Design review of a minibinder against a bacterial exonuclease domain-containing protein

The binder covers a stretch of exposed beta strand, with neighbouring loops and a hydrophobic helical face, on a bacterial exonuclease domain-containing protein. All structures and binding outcomes here are computed, not measured.

Target sequence, possibly a single domain: MRQIVLDTETTGLEADQGHRIIEIGCLELKDRRQTGHNFWHYLNPDREIDAGAIAVHGLTNEFLADKPRFSMLAKELWDYLAGA

Starting binder, 93 residues: MRIILIIPASSLKSEEDLSKFAEKAIELIDKNKENSEYVRVYNRKSKKDVRKLIKSGKYKKYESSSGLDFILQLFEEFPNEDIEIEVFAVKNQ

Backbone model:
Amino acid sequence: MRQIVLDTETTGLEADQGHRIIEIGCLELKDRRQTGHNFWHYLNPDREIDAGAIAVHGLTNEFLADKPRFSMLAKELWDYLAGA
Amino acid sequence: MRIILIIPASSLKSEEDLSKFAEKAIELIDKNKENSEYVRVYNRKSKKDVRKLIKSGKYKKYESSSGLDFILQLFEEFPNEDIEIEVFAVKNQ
Repeated sequence: MRQIVLDTETTGLEADQGHRIIEIGCLELKDRRQTGHNFWHYLNPDREIDAGAIAVHGLTNEFLADKPRFSMLAKELWDYLAGA
Repeated sequence: MRIILIIPASSLKSEEDLSKFAEKAIELIDKNKENSEYVRVYNRKSKKDVRKLIKSGKYKKYESSSGLDFILQLFEEFPNEDIEIEVFAVKNQ
């Protein structure tokens, strides 16, 4: 059985406020073991990051300005999630 | 596409912490399902349905979790794809 352990950071903490992902971390598990096939990227959210979120994770718009946007990563992410 | 996501209930600080969480997460799910929540989400559900899950008492405990924002952005990016997601939100100690 294949499972993905996922953690992300976002532009803010409140639900339903249009927050965007700024960091994606994925670890693949197969038959309850880490495979080492990981997926880790920073993302440009194309919006301001809430000050409260920066206090938690330390990521700033300046640091993320040269990172890909989610749409640019989407195909690679799809392939990873599908097990390609 | 079918995926099974295991997510920490609170965001972690590093890849190392996520790896340590992953080692524990399977054990926690197997031993005690009360330490995890199970949600099945389809991209054919409206964004309203997913947002309702976020606001519900069951999933609201984990609204600081980045997993739901990920699911919303994934559905936004792939609106015409059939995606089935099973989520285990696991309390990290």

The binder's first strand pairs with the target's backbone at Ile4 and Leu6. Its first helix lies across the target's Val5, Leu27 and Trp40, while its third helix and nearby residues meet the target's Ile21, Leu77, Trp78 and Leu81. Each round mutates the reference, meaning the best design so far, and is compared with it.

1. The binder takes valine in place of Ile7 and tryptophan in place of Pro8, and predicted affinity falls. Trp8 keeps the contact with the target's Asp7 and adds a backbone hydrogen bond to its Leu6, which proline cannot donate. However, the shorter Val7 only grazes that leucine, and the binder's Leu18 and Ala22 lose contacts. Looser packing may outweigh the new bond. The starting design remains the reference.

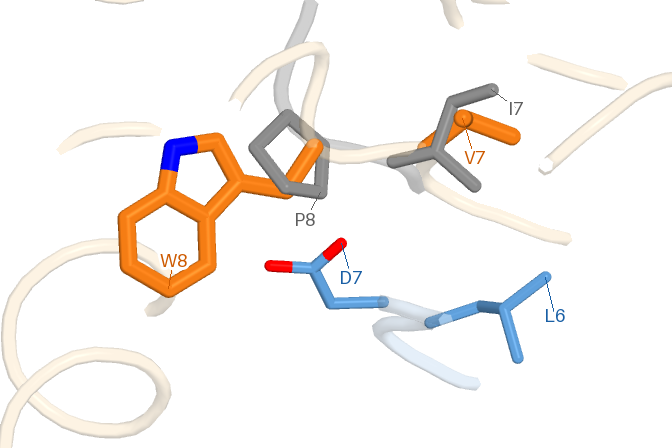
Val7 and Trp8 beside the target's Leu6 and Asp7, with old side chains gray, new ones orange and target residues blue. The close-ups each come from a single predicted structure, whose polar contacts are dashed; only those that persist from model to model count as bonds in the text.

2. With methionine in place of Ile3 and alanine in place of Glu23, the binder comes out far behind in the prediction. The complex cannot be modelled reliably, so the new contacts are unknown. Ile3, on the first strand, rests against the target's Leu81, whereas Glu23 only brushes its Gln34. Losing a branched, strand-favoring side chain may matter, but the mutations are not separated. Neither is kept.

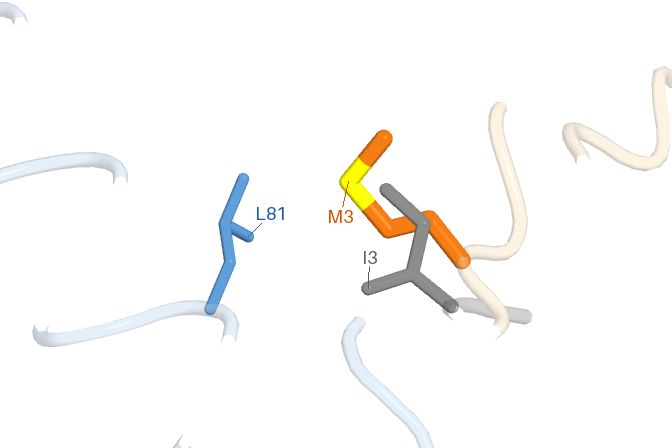
Methionine in place of Ile3, near the target's Leu81.

3. The first helix receives asparagine in place of Glu15 and arginine in place of Ala22. Predicted affinity falls steeply, leaving no dependable binding arrangement. In the reference, Glu15 hydrogen-bonds to the target's Asn38 and lies against Trp40, and Ala22 sits against its Val5 and Gln34. Arginine may be too large for that space, and asparagine is a poor helix former. Both are dropped.

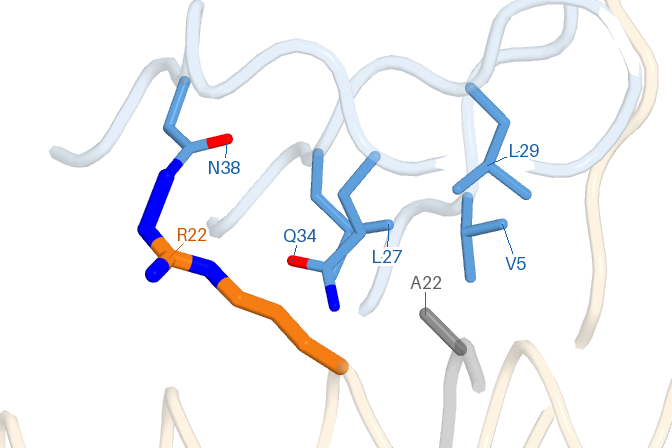
Arginine in place of Ala22, with the target's Val5, Leu27, Leu29, Gln34 and Asn38.

4. Arginine in place of Glu76, with aspartate in place of Glu81, puts the binder far behind in the prediction. Its placement becomes uncertain. Glu76, on the third helix, forms a salt bridge with the target's Arg20, so an arginine there could turn attraction into repulsion. The shorter Asp81 may also fail to reach the target's Trp78, which Glu81 touches. The reference stands.

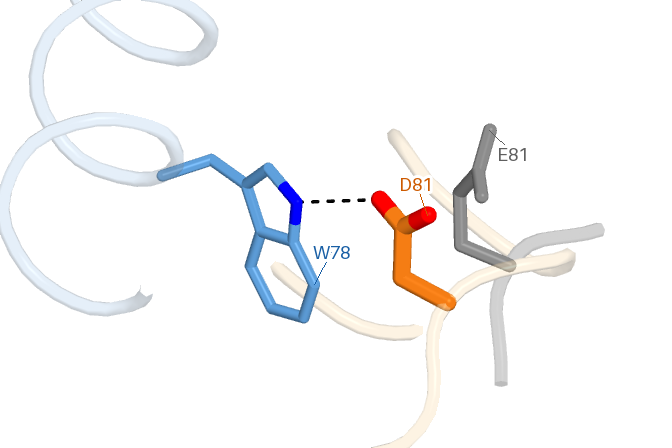
Aspartate in place of Glu81, beside the target's Trp78.

5. The mutations are valine in place of Ile7 and alanine in place of Glu81, and predicted affinity falls sharply. No trustworthy complex emerges. Each trims a side chain that touches the target, at Leu6 and Trp78 respectively. Both positions have now been shortened in two unsuccessful pairs, which suggests that reach matters without showing where. The pair is discarded.

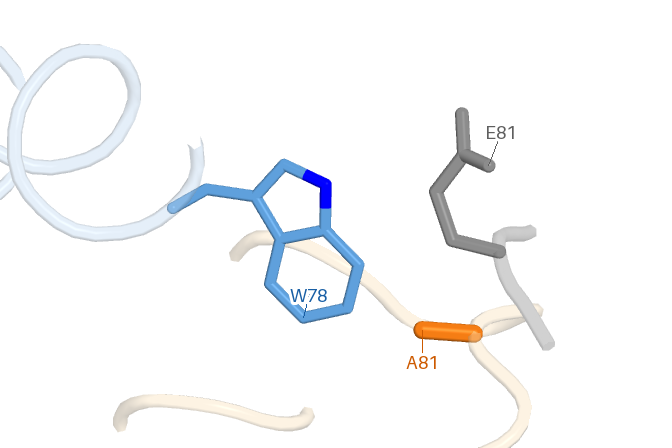
Alanine in place of Glu81, beside the target's Trp78.

6. Given tyrosine in place of Arg51 and lysine in place of Ile83, the binder comes out far behind in the prediction. Tyr51, on the second helix, still touches the target's Asp16 but cannot form a salt bridge. Lys83 still meets the target's Trp78, bringing a charge to a hydrophobic patch, which may be costly. The binder's third helix gains contact with the target's helix but loses some at Thr8 and Thr10, suggesting a shifted fit. Neither mutation stays.

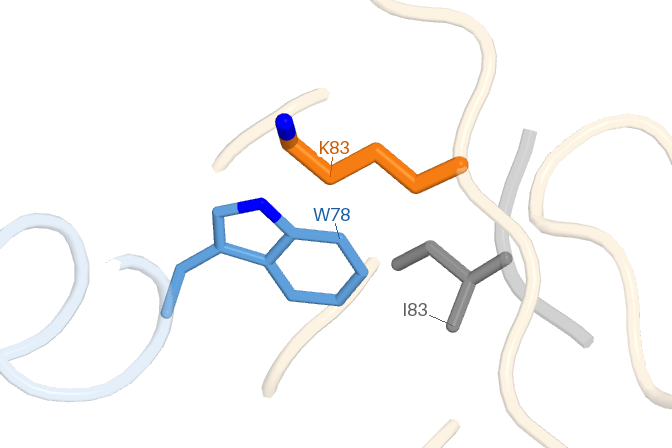
Lysine in place of Ile83, against the target's Trp78.

7. Histidine in place of Leu5 is the only mutation, and predicted affinity falls a long way. The prediction no longer settles on a credible complex. Leu5 lies within the binder's pairing strand, against the target's Ile4 and Leu6, and a polar ring probably fits poorly among those aliphatic side chains. Leucine is retained.

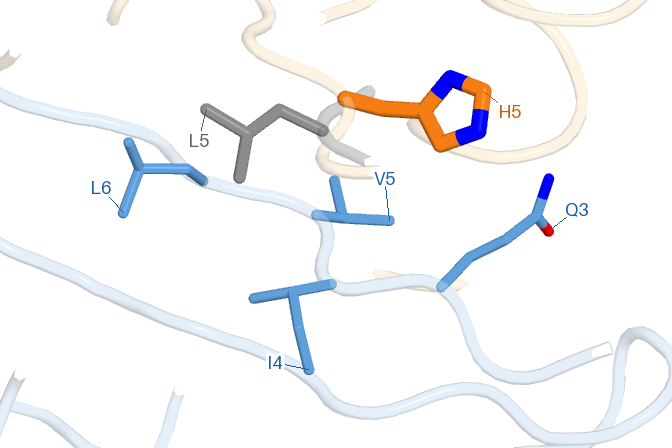
Histidine in place of Leu5, with the target's Gln3, Ile4, Val5 and Leu6.

8. Aspartate in place of the binder's Phe70 leaves the design far behind in the prediction. Where it would sit is unclear. The phenylalanine reaches from the third helix to the target's Leu6, Ile21 and Leu77. Aspartate would probably leave this hydrophobic pocket unfilled and bury a charge. Phenylalanine stays.

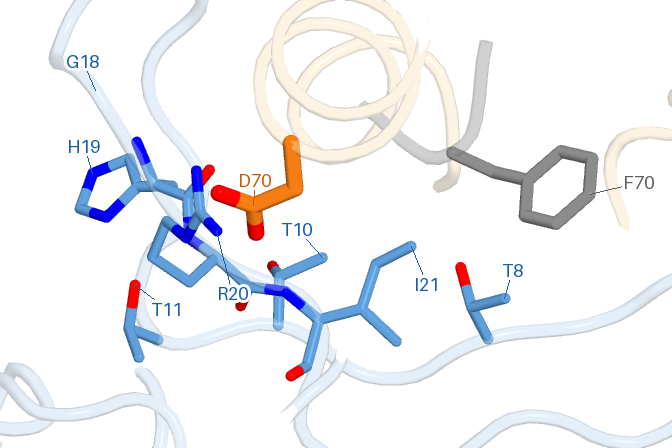
Aspartate in place of the binder's Phe70, overlaid on the earlier design's pose near the target's Thr8, Arg20 and Ile21.

9. With glutamine in place of Glu15 and lysine in place of Arg51, predicted affinity rises. Gln15 stays against the target's Trp40 but loses the hydrogen bond to Asn38, and Lys51 makes only faint contact with its Asp16. The contacts do not explain the gain, though the old hydrogen bond and salt bridge are evidently dispensable in this combination. Both mutations enter the reference.

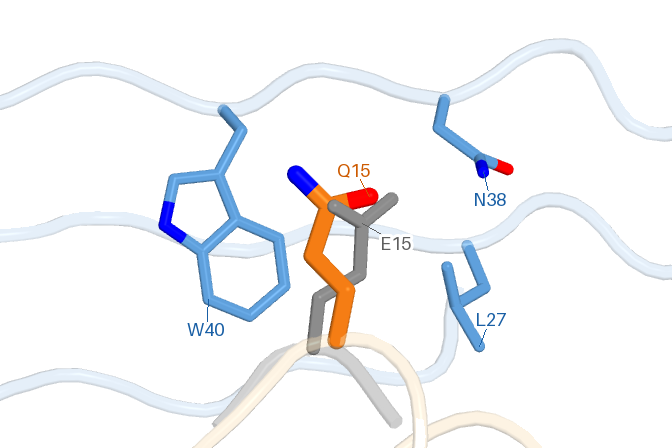
Glutamine in place of Glu15, with the target's Leu27, Asn38 and Trp40.

10. Phenylalanine in place of Arg44, on the binder's second strand, comes out ahead in the prediction. Neither side chain holds a lasting contact with the target. Elsewhere, the binder's Ser65 gains contact with the target's Glu14, and Ser66 with its Glu9 and Thr10, while the binder's Leu5 and Ala22 lose some. The effect appears indirect, perhaps through how the binder's fold seats its third helix. Phe44 is carried forward.

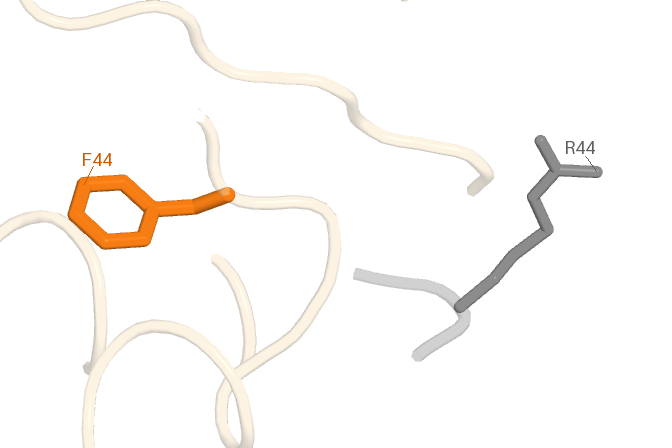
Phenylalanine in place of Arg44, with the old binder overlaid on the new pose and no target residue near enough to draw.

11. Lysine in place of Leu12, in the loop after the binder's first strand, leaves predicted affinity about level. Both residues hydrogen-bond to the target's Asp7 through their backbone, which may explain the tolerance. The binder's Ser11 gains a hydrogen bond to the target's Glu9 without evident benefit. The reference is unchanged.

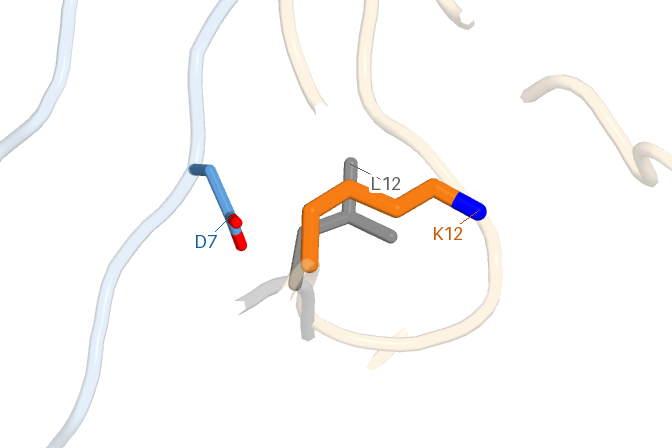
Lysine in place of Leu12, beside the target's Asp7.

12. Lysine in place of Leu12 is combined with glutamate in place of Tyr38, and the prediction is essentially a tie. The bond to the target's Asp7 persists, and the one from Ser11 to its Glu9 reappears. Binder position 38 lies in a loop that does not consistently reach the target with either residue, so it seems to matter little. Neither mutation is adopted.

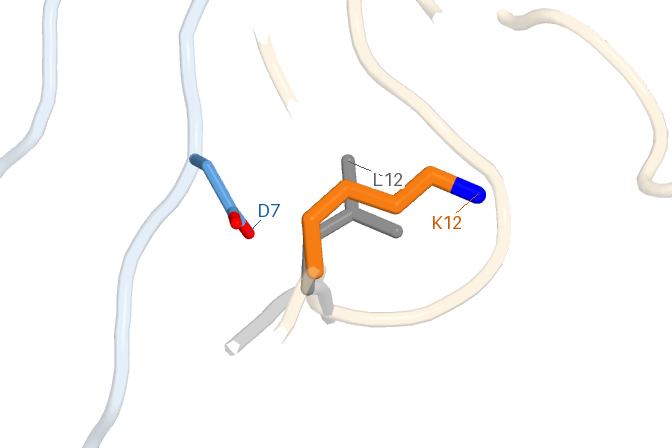
Lysine in place of Leu12, with the target's Asp7.

13. The binder receives glycine in place of Ser11 and lysine in place of Leu12, and predicted affinity holds steady. Glycine gives up serine's hydrogen bond to the backbone of the target's Thr8 and only skims Asp7, while Lys12 keeps the backbone bond to that aspartate. The serine hydroxyl therefore looks optional here. The reference stays as it is.

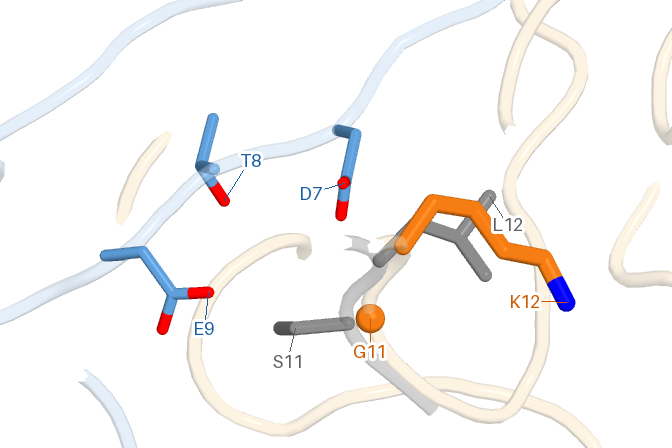
Gly11 and Lys12 near the target's Asp7, Thr8 and Glu9.

14. Methionine in place of Leu12, with tyrosine in place of Leu74, comes out behind in the prediction. Met12 keeps the backbone bond and adds contact with the target's Asp7. Tyr74, on the third helix, touches the target's Trp78 as well as Leu81, but the binder's Met1 loses that leucine. Since position 12 tolerates lysine, crowding by tyrosine is the likelier cause, though it is not tested alone. Both are set aside.

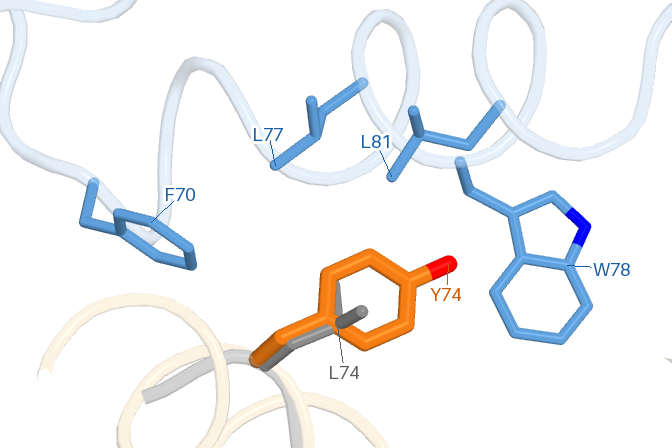
Tyrosine in place of Leu74, among the target's Phe70, Leu77, Trp78 and Leu81.

15. Predicted affinity is compared for methionine in place of the binder's Phe70 and valine in place of Leu72, and it falls. Met70 still reaches the target's Leu6, Thr8 and Ile21, but loses its Ile24, Phe70 and Leu77. Val72 no longer holds the contact that leucine makes with the target's Asp16. Methionine seems to fill the pocket less fully than the aromatic ring, although valine may share the cost. Neither is carried forward.

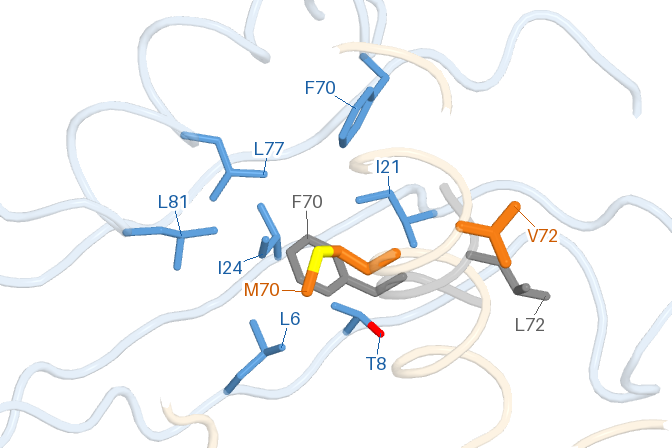
Met70 and Val72, with target residues including Leu6, Ile21, Ile24, Phe70 and Leu77.

16. With lysine in place of Leu12 and methionine in place of Glu63, the binder comes out ahead in the prediction. Lys12 again keeps the bond to the target's Asp7, and Ser11 bonds to its Glu9, while the binder's Ser65 loses the target's Leu13 and Glu14. Lys12 alone is neutral, which points to Met63 or the combination. The contacts do not explain why, since loop position 63 stays largely clear of the target. Removing a negative charge near the target's acidic loop might help. Both mutations join the reference.

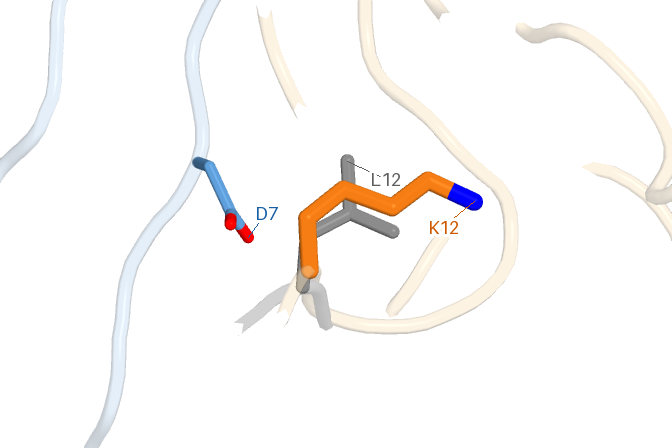
Lysine in place of Leu12, next to the target's Asp7.

17. Histidine in place of Leu5 is tried on the updated reference, and predicted affinity falls heavily. His5 hardly meets the target's Ile4, against which leucine sits closely. The binder's Ile6 also loses the target's Gln3, and Ser11 loses Glu9. As in round 7, a polar ring seems to disrupt this hydrophobic strand interface. Leucine remains.

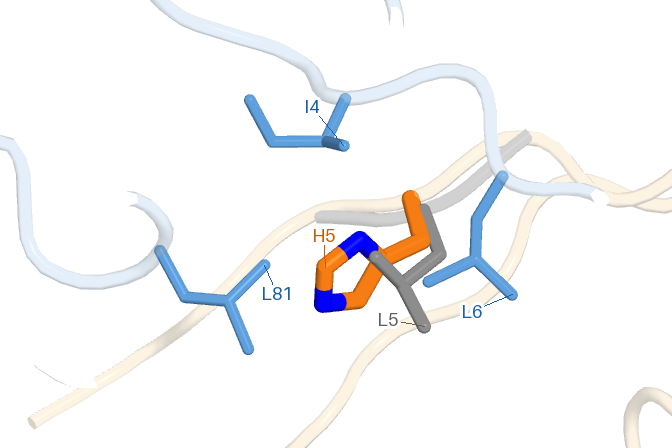
Histidine in place of Leu5, with the target's Ile4, Leu6 and Leu81.

The best design overall comes from round 16 and carries Lys12, Gln15, Phe44, Lys51 and Met63. Its predicted affinity is far above that of the starting binder, and its interface is modelled with confidence.

Final binder: MRIILIIPASSKKSQEDLSKFAEKAIELIDKNKENSEYVRVYNFKSKKDVKKLIKSGKYKKYMSSSGLDFILQLFEEFPNEDIEIEVFAVKNQ

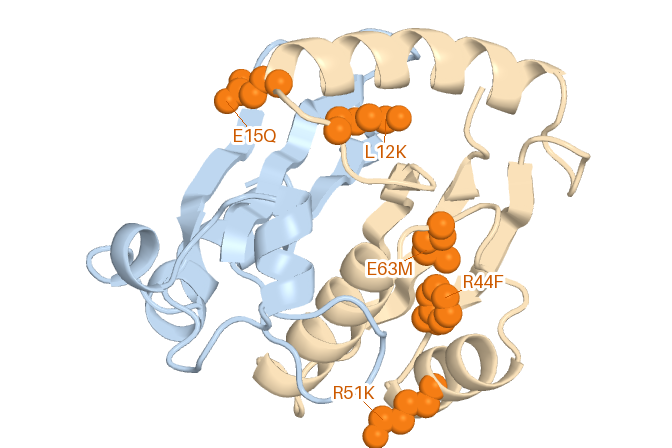
The final complex, with the target pale blue, the binder pale orange and side chains that differ from the start as orange spheres.

For this target, the predictions favor a hydrophobic binder strand, Ile3 through Ile7, paired with the target's backbone at Ile4 and Leu6, and an aromatic ring at binder position 70 filling the pocket around the target's Leu6, Ile21, Ile24 and Leu77. Single mutations argue most clearly against histidine at binder position 5 and aspartate at 70. The binder's Leu18 covers the target's Val5, Leu27 and Trp40 in the model, but is never varied.

Paired mutations give weaker support for keeping the binder's Ala22 small, Glu76 acidic opposite the target's Arg20, and Leu74 and Ile83 aliphatic against the target's helix. They also caution against shortening the binder's Ile7 or Glu81. Binder positions 11, 12 and 38 tolerate change, and the predictions favor Gln15 with Lys51, as well as hydrophobic residues at 44 and, alongside Lys12, at 63, both outside the direct interface. Added contacts alone do not ensure higher predicted affinity, so preserving the hydrophobic fit comes first.